Interviewer: The target is malonyl CoA-acyl carrier protein transacylase from Eubacteriales: MNYGFAFFPGQGAQAPGMGKDLYENSQAAKLVFEEASEGAGLDVAKLCFESDKETLSRTENSQIAIFTHSMAAWAALKEAGVEFKAAAGFSLGEYTALAAAGVVSLADGVKIVSMRGKLMQQAADSIDGGMAAILGLEDSVIEEACAKVTSGVVRPVNYNCPGQLVIAGEKAALAEAIENCKAAGARRALPLAVSGAFHTPLMAKAAAELRAYVADFTFSAPKMDIYSNLDGKVYDCSDLPAHLEQHMISPVRWTQLVKNGMAAGLTSACEIGPGKTLTGFAGKISKELTCKTVQDMAGVEAACH

The starting design is a 66-residue minibinder: VELFYDFFDDDDAADLEWFIIQLIKLAEKNNYPGIEDIEAALERFENGEFTEEDDEYLDRVLEQLQ

Folding the sequences together gives this model.
Amino acid sequence: MNYGFAFFPGQGAQAPGMGKDLYENSQAAKLVFEEASEGAGLDVAKLCFESDKETLSRTENSQIAIFTHSMAAWAALKEAGVEFKAAAGFSLGEYTALAAAGVVSLADGVKIVSMRGKLMQQAADSIDGGMAAILGLEDSVIEEACAKVTSGVVRPVNYNCPGQLVIAGEKAALAEAIENCKAAGARRALPLAVSGAFHTPLMAKAAAELRAYVADFTFSAPKMDIYSNLDGKVYDCSDLPAHLEQHMISPVRWTQLVKNGMAAGLTSACEIGPGKTLTGFAGKISKELTCKTVQDMAGVEAACH
Amino acid sequence: VELFYDFFDDDDAADLEWFIIQLIKLAEKNNYPGIEDIEAALERFENGEFTEEDDEYLDRVLEQLQ
Repeated sequence: MNYGFAFFPGQGAQAPGMGKDLYENSQAAKLVFEEASEGAGLDVAKLCFESDKETLSRTENSQIAIFTHSMAAWAALKEAGVEFKAAAGFSLGEYTALAAAGVVSLADGVKIVSMRGKLMQQAADSIDGGMAAILGLEDSVIEEACAKVTSGVVRPVNYNCPGQLVIAGEKAALAEAIENCKAAGARRALPLAVSGAFHTPLMAKAAAELRAYVADFTFSAPKMDIYSNLDGKVYDCSDLPAHLEQHMISPVRWTQLVKNGMAAGLTSACEIGPGKTLTGFAGKISKELTCKTVQDMAGVEAACH
Repeated sequence: VELFYDFFDDDDAADLEWFIIQLIKLAEKNNYPGIEDIEAALERFENGEFTEEDDEYLDRVLEQLQ
């Protein structure tokens, strides 16, 4: 079976028990958990299968868990003979796409996402910031609402689908932008449970530290096209440390990425890993884009038909 | 047909589920005492039983959490 896009989910998709069915019923998936555990220096299967919601939702833990579950589902799909033309991942999921395309080994990938989660949490602790979802308002109106803010830094950061854009920034600037969006007619302005100003220039220190950390890793040429969050285009992986630095301080352009892939003929997808968030975005982006969720062996089997 | 869907454009059902899930997370972060009621609204949505009254309730929760 051949699909256009492999979609890899980001933070927020984690849930207790994630990946257990794959681990128990796919040898390829089991080996992913074992290799990820060696790379992380902890028992990732235990983290995924036995942790409560609070432990699993800690940023470093969730990034390791989501990366590993997604790579386990990917391995099970490959063993079943499912093929993909291109990959894209949402924020954290771009690191999973890099691993799936062979740019980084699984063990090194898990080390990198573990450090990413640590650096992002440190930035969140040091910056009084947050994120909010703006529902039912056009992206250009939200962009203007952020641009008017004078009380600090606030930016659009997640272009998720039509009618849903996440903004992030310093607490006062975020509050001002929320009021501007409400005044402009937003259906809802929902502060998110996340306290970090991720994907804004406020992440500059964490991004530089991540770049320095990844500079010593070995990266290979991608085995498939990867569409980047930065500009929604195929990325050649020629300077990954600089790319990953920019990625942390720049918006996730998901809607643009998906539309660019569709314009290139990528009209079928699987969301590979925990949750169904990207499948929901796919339906909002285009009725001509089909997306299947692959969280477990039932999803792997459904993808083969 | 649930009446609450008339408050959104044609593709808003997926947005509503996502919204409720994020609202639960926000309520948990803030130790909101009515979390079980928000969770019940999500269950009604998943079972096709979500009402306009549920939608109005969730807007009131959001106002309290802003």

Where do they meet?

Designer: The binder's second and fourth helices cover a hydrophobic patch on the target, including Leu135, Leu190, Pro191 and Leu192, bordered by basic residues such as Lys53, Arg187, Arg188 and Lys284. All structures and binding outcomes here are computed, with no measurements behind them.

Interviewer: Take F19L with E28M. Binder Phe19 rests against target Leu135, Arg188 and Leu190, while Glu28 pairs with target Lys53.

Designer: Predicted binding is greatly reduced. Leu19 misses Leu190, Met28 touches Lys53 without a salt bridge, and binder Asp55 and Asp59 lose target Arg187. Poorer packing and charge pairing probably both contribute.

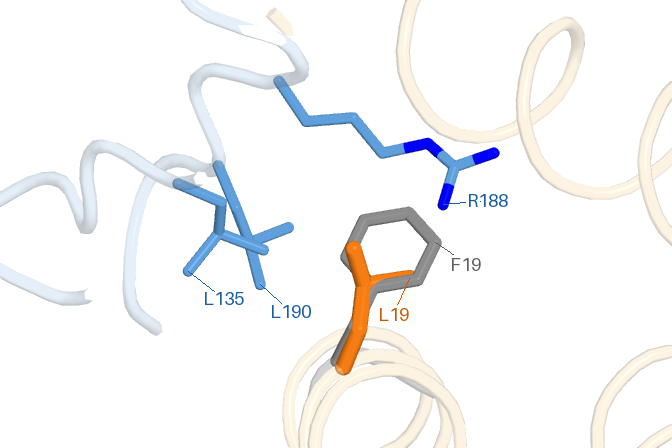
F19L beside Leu135, Arg188 and Leu190, with the old side chain gray, the new orange and target residues blue. Only one of the repeated predictions is pictured each time, with dashes for its possible hydrogen bonds; only those that persist from model to model count as bonds in the text.

Interviewer: What about F19E with L26Y? Binder Leu26 lies against target Pro191.

Designer: That gives a predicted loss. Tyr26 adds target Leu192, and Glu19 bridges to Arg187 and Arg188, but binder Asp55 and Asp59 lose Arg187. The new acid may simply compete with them, while placing charge against leucines.

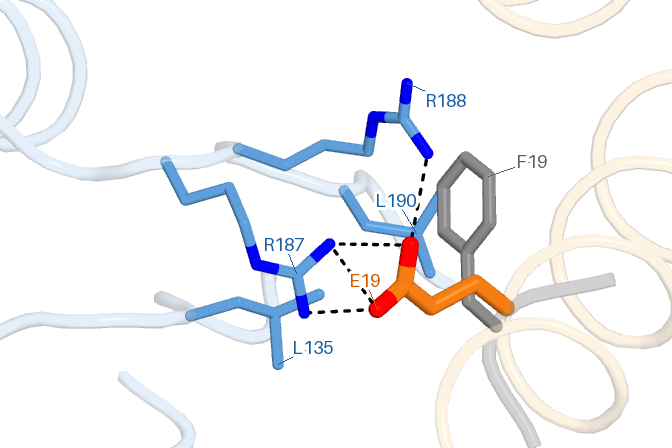
F19E with target Leu135, Arg187, Arg188 and Leu190.

Interviewer: And D15Y, W18S, F19M and D55Q? Asp15 bonds to target Gln164 and Lys284, Trp18 touches Ala133 and Gln164, Phe19 covers the leucines, and Asp55 pairs with both arginines.

Designer: The calculation strongly disfavors this design and finds no reliable placement. Removing acids and large rings together plausibly strips away too much.

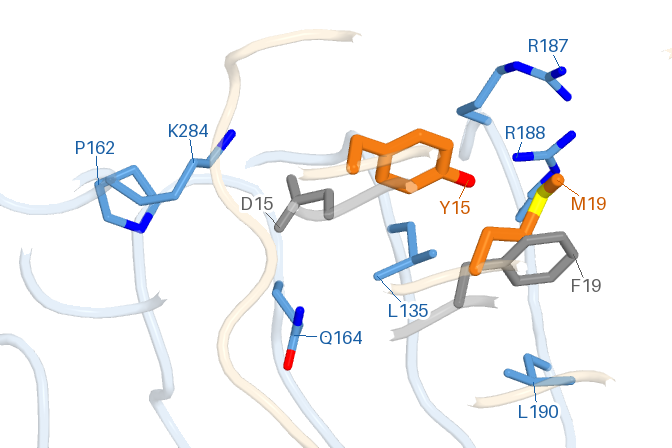
D15Y and F19M overlaid on the parent's pose, near target Leu135, Gln164, Leu190 and Lys284.

Interviewer: Consider D12A, L23F, L26Y and D55S. Asp12 grazes target Lys284 and Leu23 grazes Leu190; Leu26 meets Pro191, and Asp55 the arginines.

Designer: The predicted loss is large, and the binding geometry is uncertain. Serine cannot replace Asp55's charge, though any of these swaps could contribute.

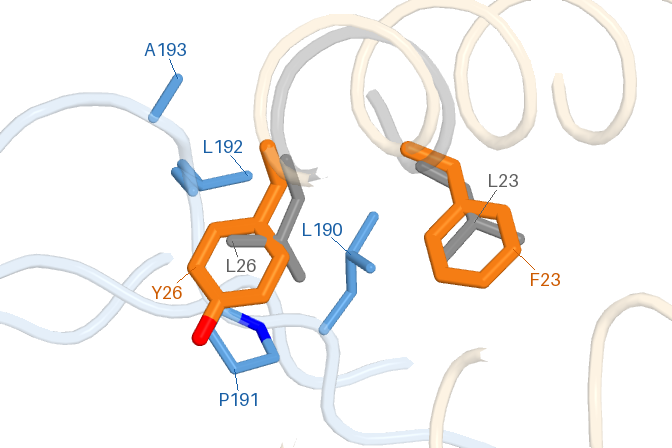
L26Y and L23F with target Leu190, Pro191 and Leu192.

Interviewer: How about F8M, E28R, K29R and D59L? Phe8 has no steady partner, Glu28 pairs with target Lys53, Lys29 hydrogen-bonds to Ala193's backbone, and Asp59 holds both arginines.

Designer: Predicted binding falls sharply, with no dependable pose. Losing acids and adding positive charge probably suits this basic surface poorly.

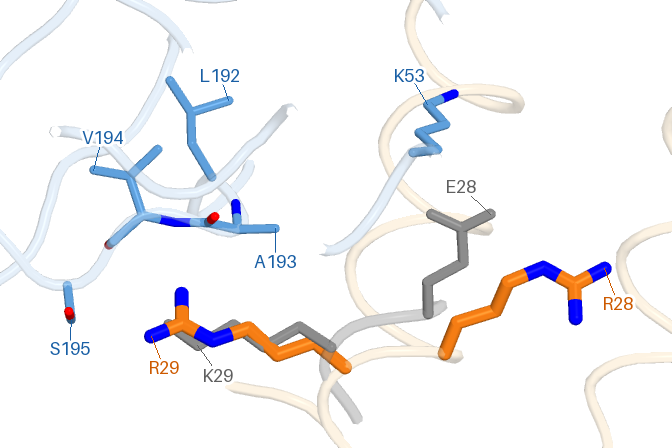
K29R and E28R with target Lys53, Ala193 and Ser195.

Interviewer: Suppose we make F8Q, D12W, F19D and D59A, replacing two peripheral residues, the ring over the target's leucines and a partner of its arginines.

Designer: That is predicted to be very damaging, and the binder has no settled position. Lost hydrophobic cover at 19 and lost charge at 59 are both suspects.

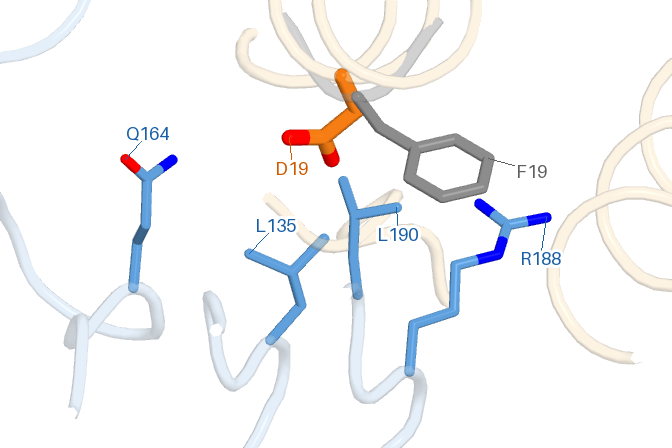
F19D overlaid on the parent's pose, near target Leu135, Arg188 and Leu190.

Interviewer: What of L26F with L62I? Leu26 meets target Pro191, and Leu62 sits against Arg188 and Leu190.

Designer: The calculation strongly disfavors the pair. Phe26 adds Leu192, but Ile62 and binder Gln22 both lose Leu190, which binder Leu23 picks up. Isoleucine's branching near the backbone may fit poorly, although its effect isn't isolated.

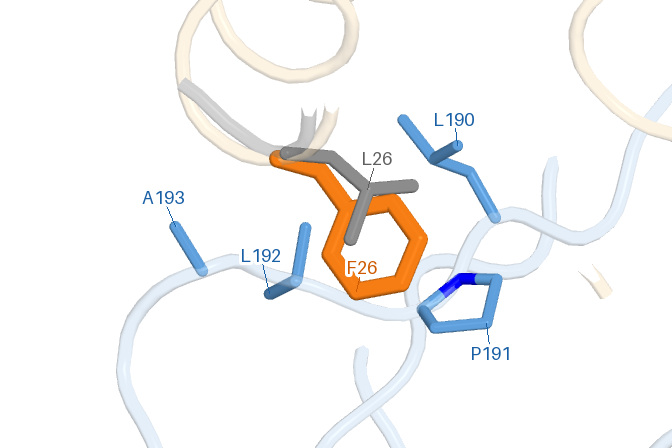
L26F with target Leu190, Pro191, Leu192 and Ala193.

Interviewer: And D59Y with Q66R? Asp59 pairs with the target's arginines; Gln66 hydrogen-bonds to Lys182 and Ala189's backbone and touches Pro191.

Designer: Predicted binding is much reduced, and no trustworthy pose emerges. An acid disappears and a positive charge arrives near target Lys182, so electrostatics is a likely cause.

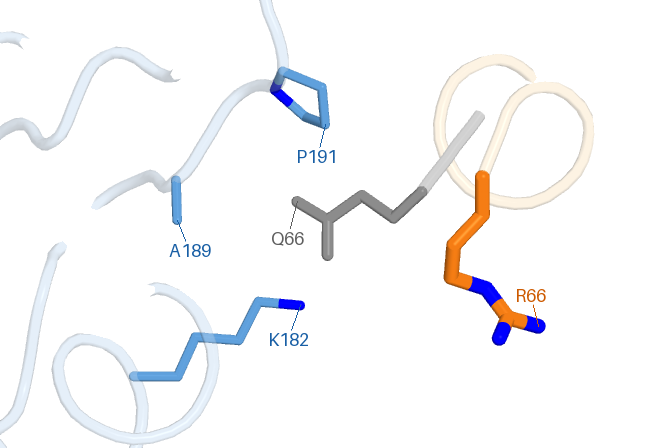
Q66R with target Lys182, Ala189 and Pro191.

Interviewer: Take F8Y with D11V. Phe8 makes no lasting contact, while Asp11 touches target Lys284 and pairs with Lys287.

Designer: Predicted binding is essentially unchanged. Neither new residue holds on to the target, suggesting that Asp11's salt bridge is dispensable. The parent sequence stays.

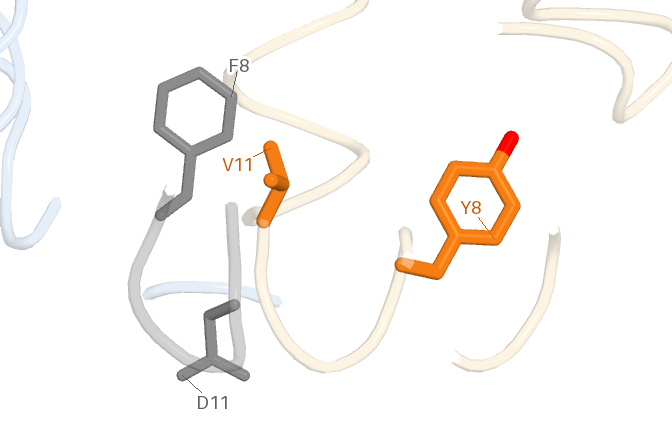
D11V and F8Y, with the old binder overlaid on the new pose and no target residue near enough to draw.

Interviewer: What about Q22N with K25N? Gln22 lies against target Leu190 and Leu192, and Lys25 hydrogen-bonds to the backbone of target Gly12.

Designer: This brings a predicted gain, and both swaps enter the parent sequence. Asn22 keeps only Leu192, while Asn25 hydrogen-bonds to target Lys53. Replacing a positive charge near that lysine with a neutral partner may help, though either swap could be responsible.

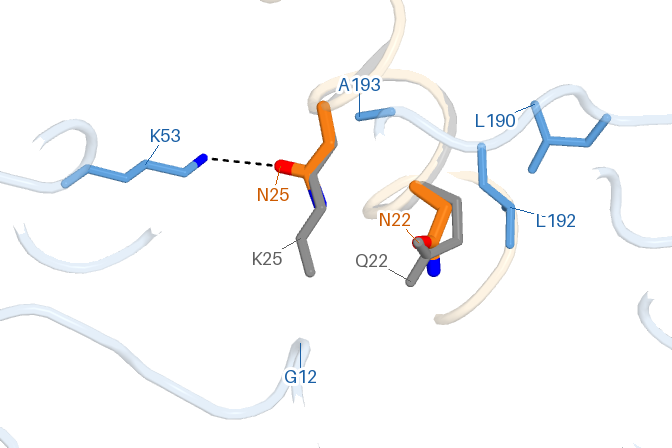
Q22N and K25N with target Gly12, Lys53, Leu190 and Leu192.

Interviewer: Consider E17Y, F19W, N22L and Q66R. Glu17 pairs with target Lys276, Phe19 covers the leucines, Asn22 touches Leu192, and Gln66 meets Ala189 and Pro191.

Designer: A large predicted loss follows, without a credible pose. The charge shifts toward positive again, and tryptophan may crowd position 19.

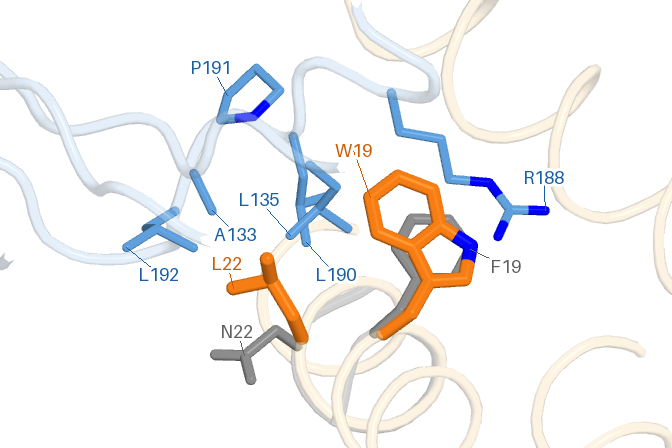
F19W and N22L overlaid on the parent's pose, near target Leu135, Arg188, Leu190 and Leu192.

Interviewer: And A14I, W18Y, I21H and L26Y? Ala14 and Ile21 lack steady partners, Trp18 touches target Ala133 and Gln164, and Leu26 meets Pro191.

Designer: Predicted binding is improved, so all four join the parent sequence. Ile14 nestles against target Gly280, Gly283 and Lys284, where glycines leave room for a larger side chain. Tyr18 adds Leu135, Tyr26 adds Leu192, and His21 stays unengaged. Broader packing is the likely benefit, but no swap earns sole credit, and Tyr26 also appears in disfavored designs.

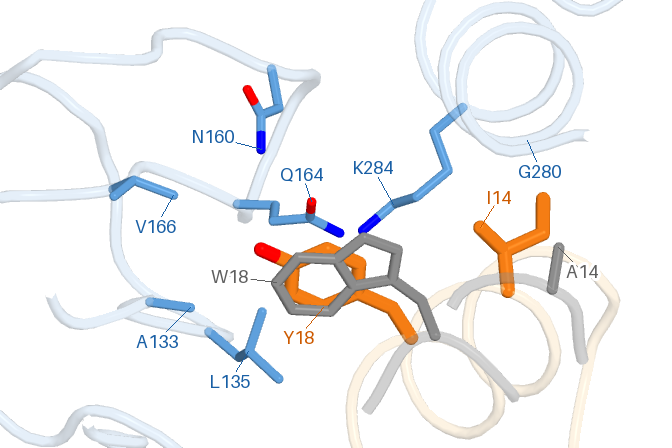
W18Y and A14I with target Ala133, Leu135, Gln164, Gly280 and Lys284.

Interviewer: How about D11Y, I14L, N22M and K29T? Asp11 pairs with target Lys287, Ile14 covers the glycines, Asn22 touches Leu192, and Lys29 hydrogen-bonds to Ala193 and Ser195.

Designer: The set is predicted to be highly damaging. Met22 adds Leu190, but Tyr11 loses contact, Leu14 keeps only Lys284, and Thr29 just brushes Ala193. Binder Asn25 also loses Lys53, and Leu62 loses Arg188. The interface seems to loosen at both ends of the second helix.

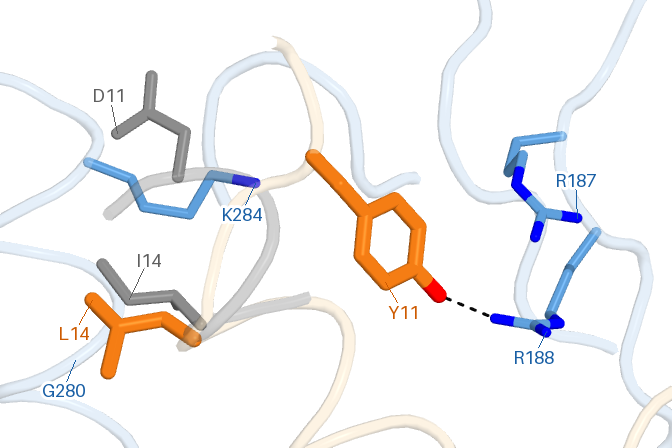
D11Y and I14L, with the old binder overlaid on the new pose, near target Gly280 and Lys284.

Interviewer: Take K29F with D55E. Lys29 bonds to target Ala193 and Ser195, and Asp55 to both arginines.

Designer: The pair is predicted to be tolerated, with no real gain, so the parent sequence stands. Glu55 keeps the salt bridges, and Phe29 lies against Ala193 and Val194, perhaps offsetting the lost hydrogen bonds. Binder Asn22 gains Leu190 while Phe19 loses Leu135.

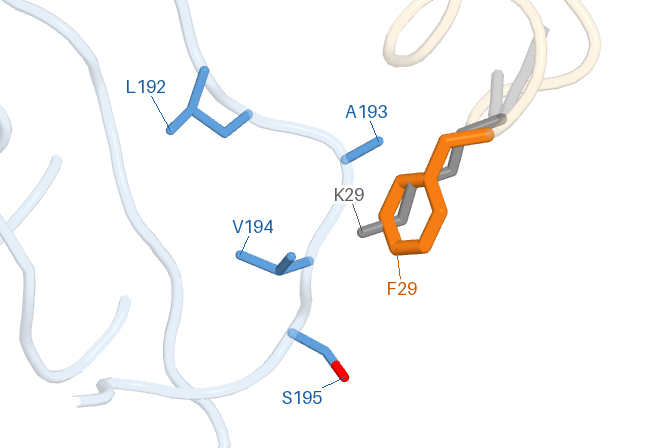
K29F with target Leu192, Ala193, Val194 and Ser195.

Interviewer: And F19V with N22L? Phe19 spans target Leu135, Arg188 and Leu190; Asn22 touches Leu192.

Designer: Predicted binding is greatly reduced, and the pose is unreliable. Valine may be too small to fill the ring's space, though Leu22 could share the blame.

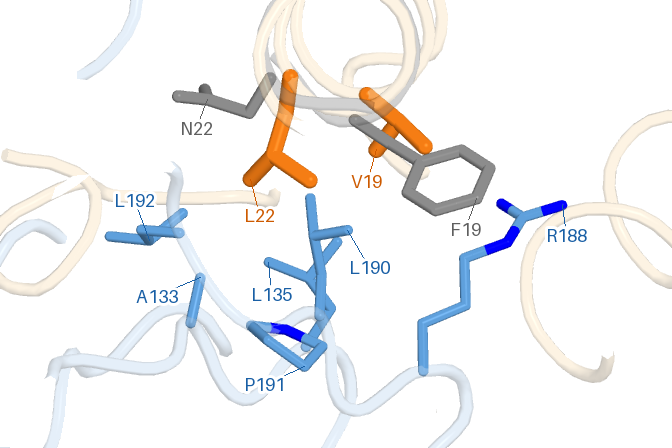
F19V and N22L overlaid on the parent's pose, near target Leu135, Arg188, Leu190 and Leu192.

Interviewer: What about D55E with Q66L? Asp55 pairs with the target's arginines, and Gln66 hydrogen-bonds to Ala189's backbone.

Designer: The calculation disfavors it. Glu55 retains its bridges, Leu66 touches Pro191 but cannot make the hydrogen bond, and binder Phe19 again loses Leu135. Since D55E is tolerated alongside K29F, the missing bond is the likelier cause.

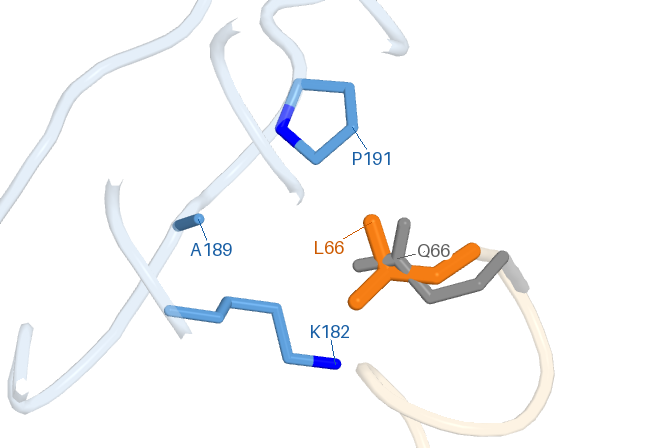
Q66L with target Lys182, Ala189 and Pro191.

Interviewer: Which design comes out best overall?

Designer: The one carrying A14I, W18Y, I21H, Q22N, K25N and L26Y. Its predicted binding is greatly improved over the start, with a confidently modelled interface: VELFYDFFDDDDAIDLEYFIHNLINYAEKNNYPGIEDIEAALERFENGEFTEEDDEYLDRVLEQLQ

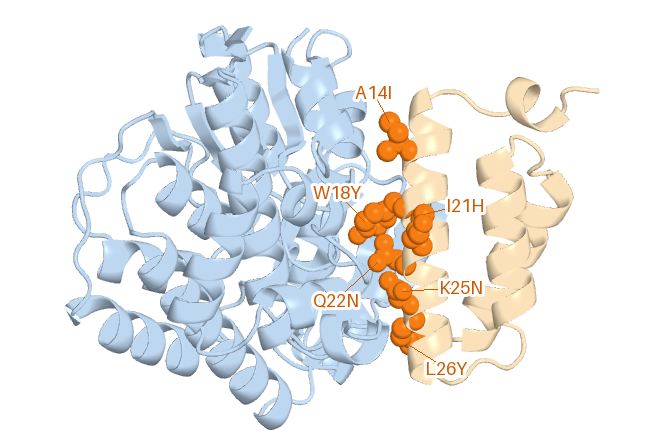
The final complex, target pale blue and binder pale orange, with side chains that differ from the start as orange spheres.

Interviewer: What does this target want from a binder?

Designer: The predictions favor a hydrophobic center with acidic edges. On the binder, Tyr18, Phe19, Tyr26 and Leu62 cover the target's nonpolar patch, and Ile14 fits against its glycines. Acids at 55 and 59 meet Arg187 and Arg188, while those at 15, 17 and 28 meet lysines. Asn22 touches Leu192, Asn25 and Gln66 supply hydrogen bonds, and position 29 accepts lysine or phenylalanine. Positions 8 and 11 look more flexible.

Because the swaps come in groups, individual effects remain inferences. Still, the predictions argue against replacing Phe19, removing the acids at 55 or 59, or adding positive charge near the target's basic rim.